# Minibinder variants against sarcosine oxidase subunit gamma

The target is the gamma subunit of sarcosine oxidase from Rhodobacterales. Its binding site combines strand residues, including W73, W79 and T143 to Q146, with loops carrying D60 to M62, P76 and S77.

Target sequence: MHNLNPISPLGNTKPMSEEFGSYTLSEITSYSLASFTLRKGTEGDARKIIEQFIQGSLPDIMSSNFGKISSFWIGPSQWLIEAPMETHEDLAGELTEISNGKASVTEQTDAWCRFDLNGQELASPLALLCNVDVPSFKGGEVTRCQMDHMGCFLICRDLTNVTILGPRSAANSLHHAIVTALKAVI

Starting binder, 94 residues: SRRALREALERLRRLPGYEGKSPTDGVIALLDALERGDEEADAAIEPIIELMKELTDDEQVQELAERARTDPEAQLKFIRFSRAFLYFNAPGLD

Modelled complex:
């Protein structure tokens, strides 16, 4: 039953929040995720459909559009769509239905674990985790990267707040890597 | 086409910094040199544009690749996109 308390990727009934000096690391479990891929031959129609749904434009290459429903570019003709689970529990089902066969939609909520890292200076801990040019960030960047051999997405929500999406099955290893990096820079 | 892809890779293989590496690692090294502003890597930009346009026909990628020829901001974005794309999507290029 859905209202049985779901277990977080780290195995908790409540998402964790931890402080390391001035950094805050939070496990986030309150969002639904789906991938949305434009099908060849119906790209324009699919784009109009999703842009009406999110009430905004799909972002450009390696960029994000933040809002009540957010979108992140994750590959050619492919975006990750993020919406609050409270209002969009079956996001992929909703997107599949409205797409009417013009886009390929895949459920992603349980494929990932999510950690949000908040702090005034994020380049130092992230430099220990991945090979991304964080000092050049202006807000809204999204890129795939590796953190301790785990394929992740790094999303710059703003200059003090990044989201890390990693494989759900690797949540404990990813958490350990992030904590180790934070302890090393404080 | 497959012929255009092979020609682009052949041009890249002859550039400094590529030799002795796998095709994926070699192209990534050239992209790193382009981002640093190494003038010796400037010759790599056109073959990498053609390579990426052969690897996907996505409209956004095609447009970015074209803008990268003349717009430095688009070129930097193209370099970063290409490196990420090759790192995660081109193990078979090797």
């Amino acid at each position: 039953m859905h209202n049985l308390n779901p277990i977080s990727p780290l195995g908790n009934t409540k998402p964790m929040s931890e402080e390391f000096g001035s950094y805050t690391l939070s496990e986030i479990t309150s969002y639904s995720l789906a991938s949305f891929t434009l099908r060849k031959g119906t790209e324009g129609d699919a784009r109009k459909i999703i842009e009406q749904f999110i009430q905004g434009s799909l972002p450009d290459i390696m960029s994000s559009n933040f809002g009540k429903i957010s979108s992140f570019w994750i590959g050619p003709s492919q975006w990750l769509i993020e919406a609050p689970m409270e209002t969009h529990e079956d996001l992929a089902g909703e997107l599949t239905e409205i797409s009417n066969g013009k886009a390929s939609v895949t459920e992603q909520t349980d494929a990932w674990c999510r950690f949000d890292l908040n702090g005034q200076e994020l380049a130092s801990p992230l430099a220990l985790l991945c090979n991304v040019d964080v000092p050049s960030f202006k807000g809204g960047e999204v890129t795939r990267c590796q953190m301790d051999h785990m394929g992740c997405f790094l999303i710059c929500r703003d200059l003090t707040n990044v989201t890390i999406l990693g494989p759900r099955s690797a949540a404990n290893s990813l958490h350990h890597a992030i904590v180790t990096a934070l302890k090393a820079v404080i | 086409s497959r012929r255009a892809l092979r020609e682009a890779l052949e041009r890249l293989r002859r550039l400094p910094g590529y030799e002795g590496k796998s095709p994926t690692d070699g192209v990534i090294a050239l992209l790193d040199a382009l981002e640093r502003g190494d003038e010796e890597a400037d010759a790599a930009i056109e073959p990498i544009i053609e390579l990426m346009k052969e690897l996907t026909d996505d409209e956004q990628v095609q447009e970015l690749a074209e803008r990268a020829r003349t717009d430095p901001e688009a070129q930097l974005k193209f370099i970063r996109f290409s490196r990420a794309f090759l790192y995660f999507n081109a193990p078979g290029l090797d």

All structures here are computed, and each mutation's effect is inferred from modelling rather than measured. Each mutant is compared with the parent sequence, the best design up to that point.

## The binder loop and neighbouring helices

D58→Y changes a binder loop aspartate that rests against target P76 and S77 and hydrogen-bonds to the backbone and side chain of S77. The mutant is predicted to bind worse. It has no reliable docked position, perhaps because a bulky ring cannot reproduce those short polar contacts.

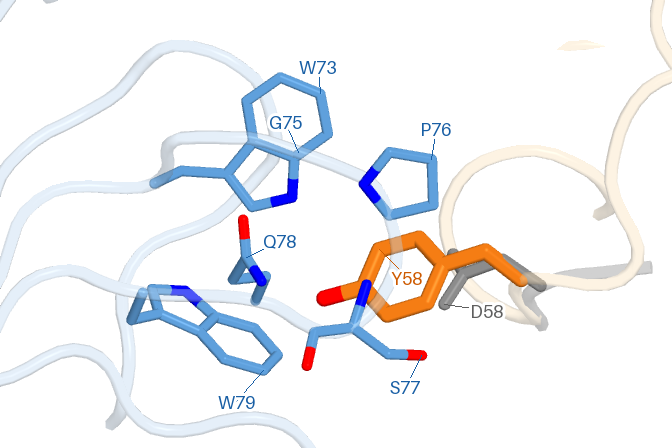
D58→Y overlaid on the parent's pose near target P76 and S77, with the old side chain gray, the new one orange and target residues blue. Each close-up shows one of several predicted models, with close polar atoms joined by dashes; the text follows the consensus of the predictions, so the two can differ.

K77→R replaces a lysine in binder helix 5 that forms a salt bridge with target D60, touches I61 and hydrogen-bonds to its backbone. Predicted binding is weaker, and the binder's placement becomes uncertain. Since the charge is preserved, the size or geometry of the lysine tip probably matters.

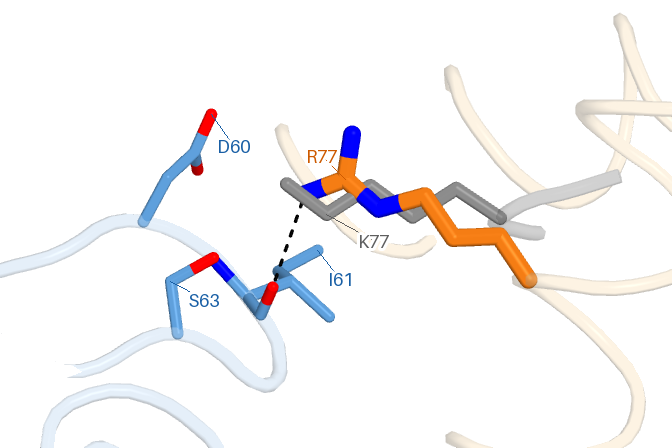
K77→R beside target D60, I61 and S63.

In binder helix 4, Q60→F alters a glutamine lying against target I61. The modelled interaction gets weaker. No convincing complex forms, and the rigid ring may fit this spot poorly.

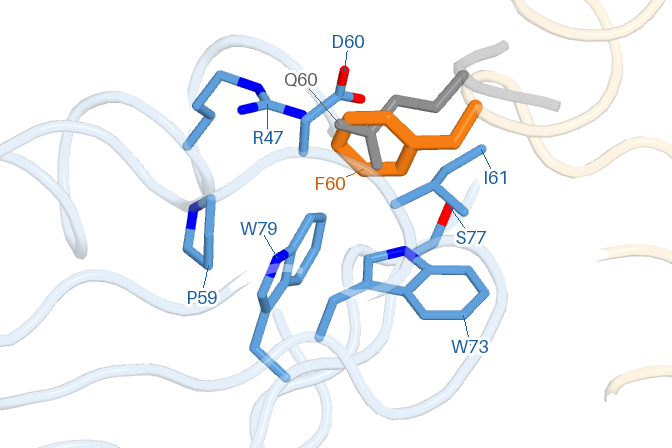
Q60→F overlaid on the parent's pose near target D60, I61 and W79.

Next door, V61→W enlarges a binder valine that contacts target P76. This is predicted to weaken binding. The model finds no dependable arrangement, possibly because the indole crowds the proline.

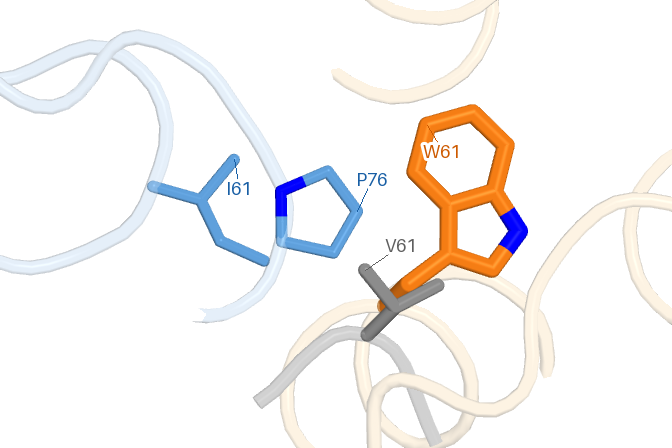
V61→W with target I61 and P76.

## The target strand at R144 to Q146

F88→E swaps out a phenylalanine in binder helix 5 that lies across target R144, C145 and Q146. Predicted binding is weaker, with no well-defined complex. Any attraction to R144 apparently fails to replace the ring's packing.

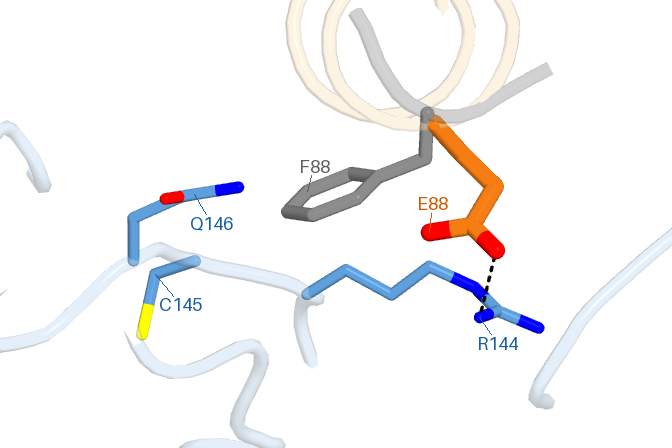
F88→E beside target R144, C145 and Q146.

F88→N replaces the same ring with a small neutral amide. This mutant is also predicted to bind worse and cannot be placed reliably. The two results suggest that losing the broad nonpolar surface is costly whatever the charge, and the starting design remains the parent sequence.

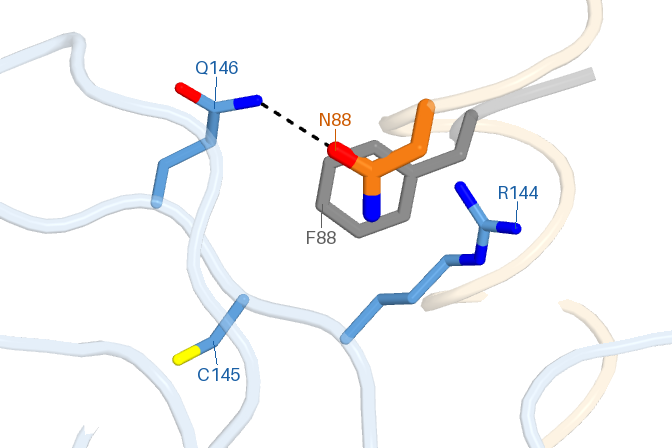
F88→N beside target R144, C145 and Q146.

## The surface around target I61, W73 and P76

Q60→M returns to the binder glutamine that touches target I61. The modelled interaction gets much stronger, and this mutant becomes the parent sequence. M60 contacts target D60, I61 and W79. Elsewhere, binder R67 gains a salt bridge to target D60 and binder R80 meets target M62, while binder K77 loses its packing against I61. Given the phenylalanine result, hydrophobicity alone seems insufficient: methionine probably suits the spot because it can bend to fit.

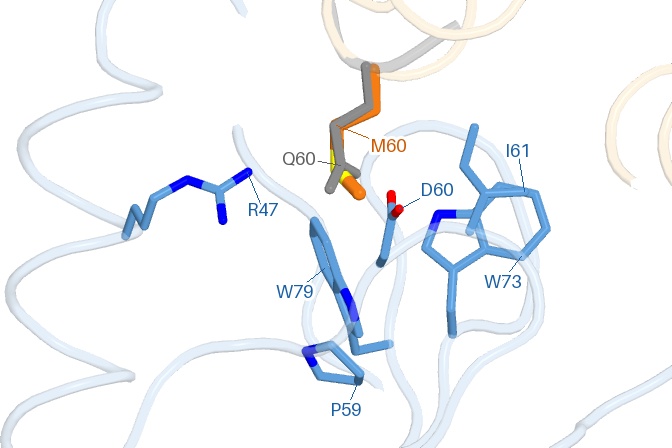
Q60→M among target D60, I61, W73 and W79.

F81→E puts a carboxylate in binder helix 5 where a ring sits against target I61 and W73. Predicted binding is far weaker, and no credible docking remains. The likely cost is burying a charge against nonpolar side chains.

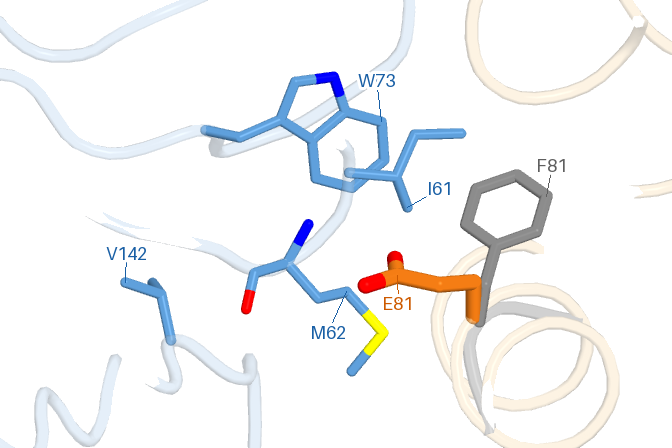
F81→E overlaid on the parent's pose near target I61, M62 and W73.

F85→Y adds a hydroxyl to the binder helix 5 ring that touches target P76. It is predicted to strengthen binding and is carried forward. Y85 still rests on P76, while binder K77 regains its packing against target I61 and binder R67 loses its salt bridge. The hydroxyl has no evident partner, so the contacts do not clearly explain the gain.

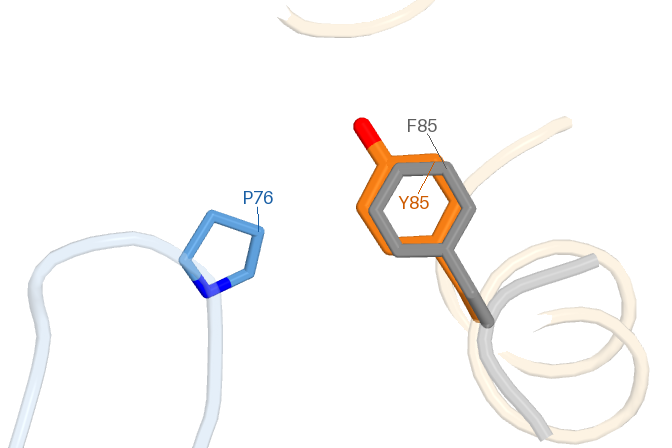
F85→Y next to target P76.

F81→M + A84→Q changes two residues in binder helix 5: F81, now against target I61, W73 and P76, and A84, which only grazes target R144. The double mutant is predicted to bind better and becomes the parent sequence. M81 keeps the I61 and W73 contacts, Q84 lies along R144 and hydrogen-bonds to its backbone, and binder D58 gains packing against target S77. The new hydrogen bond may help, but neither mutation is tested alone, so the credit belongs to the pair.

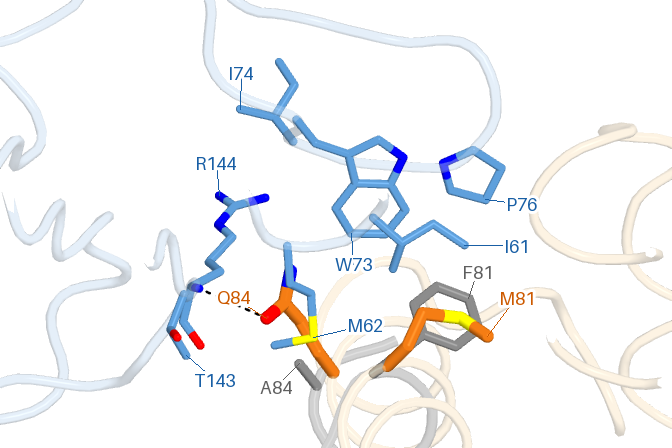
F81→M + A84→Q with target I61, W73, P76 and R144.

## Contacts at target S77 and T143 to Q146

D58→L puts a nonpolar side chain in place of the binder aspartate that touches target P76 and hydrogen-bonds to S77. The modelled interaction gets far weaker, leaving no trustworthy placement. Leucine is branched like aspartate, so the missing hydrogen bonds are a likely cause.

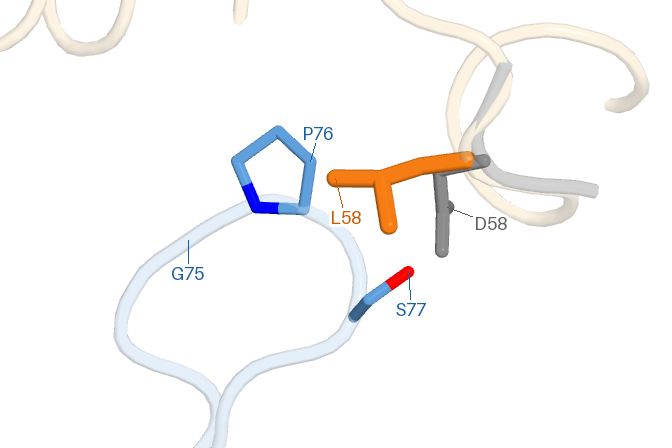
D58→L overlaid on the parent's pose near target G75, P76 and S77.

Q84→E turns the binder amide that packs against target R144 and bonds to its backbone into an acid. Predicted binding is about the same, and the parent sequence keeps Q84. E84 retains both contacts and adds a hydrogen bond to target T143. The cost of stripping water from a charged group may offset that addition.

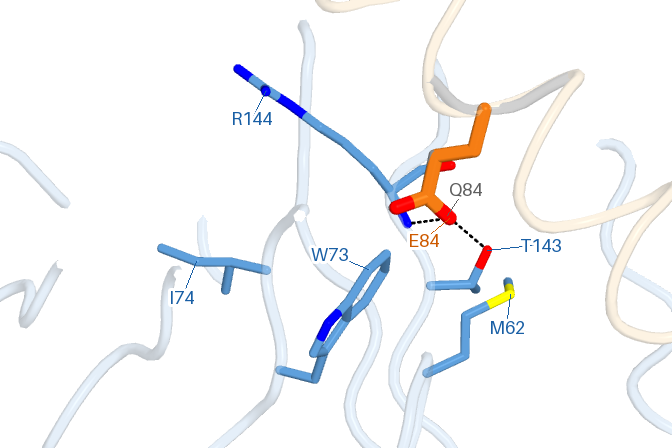
Q84→E near target W73, T143 and R144.

Y87→N shortens a tyrosine in binder helix 5 that leans on target Q146. The modelled interaction is essentially unchanged, and Y87 stays. N87 makes no consistent contact with the target, suggesting that the tyrosine contributes little compared with its neighbour F88.

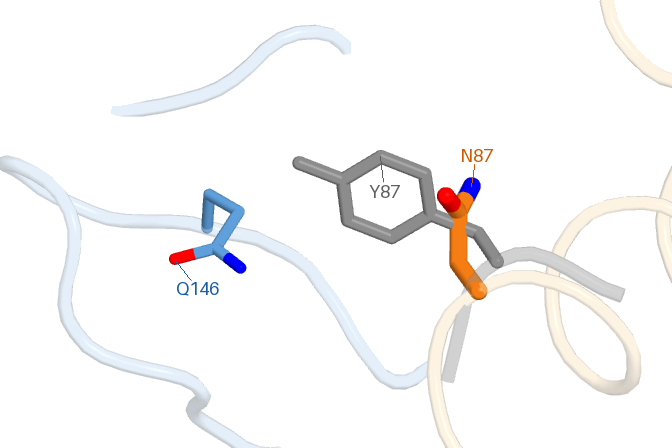
Y87→N beside target Q146.

D58→Y is now made in the current parent sequence, where the aspartate still engages target P76 and S77. The mutant is predicted to bind far worse, and its position on the target is unresolved. The mutations acquired elsewhere apparently cannot compensate for disrupting this loop contact.

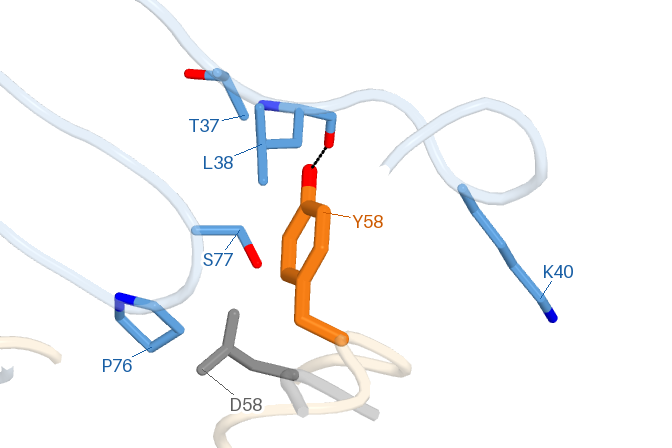
D58→Y with target K40, P76 and S77.

D58→N keeps the size of that S77-bonding aspartate but removes its charge. Even this is predicted to weaken binding greatly, with no reliable complex. Asparagine exchanges a hydrogen-bond acceptor for a donor. Together with the tyrosine and leucine results, this suggests that the site needs the carboxylate itself.

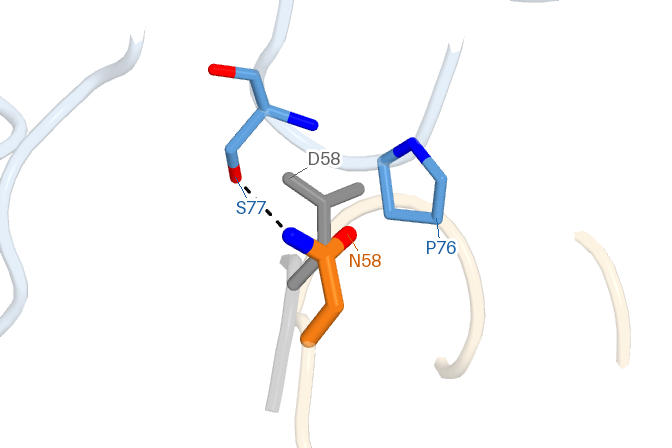
D58→N beside target P76 and S77.

## The whole interface

The best design carries Q60→M + F81→M + A84→Q + F85→Y. It is predicted to bind far better than the start, and its interface is modelled with confidence.

Final sequence: SRRALREALERLRRLPGYEGKSPTDGVIALLDALERGDEEADAAIEPIIELMKELTDDEMVQELAERARTDPEAQLKFIRMSRQYLYFNAPGLD

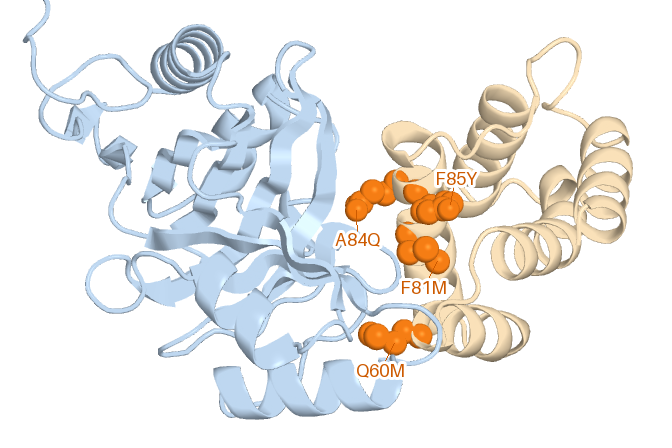
The final complex, with the target pale blue, the binder pale orange and the side chains changed from the start as orange spheres.

The predictions favor a binder that covers target I61, W73, P76 and W79 with well-fitted, largely nonpolar side chains: flexible methionine at binder position 60, compact valine at 61 and tyrosine at 85. Methionine at 81 is favored together with glutamine at 84, where glutamate does about as well. Around this patch, the predictions favor keeping binder D58 for target S77, binder K77 for target D60 and the I61 backbone, and binder F88 across target R144 to Q146. Position 87 appears more tolerant.

The binder changes to avoid, on these predictions, are loss of the carboxylate at 58, large rings at 60 or 61, arginine at 77, an acid at 81 and polar replacements for the ring at 88.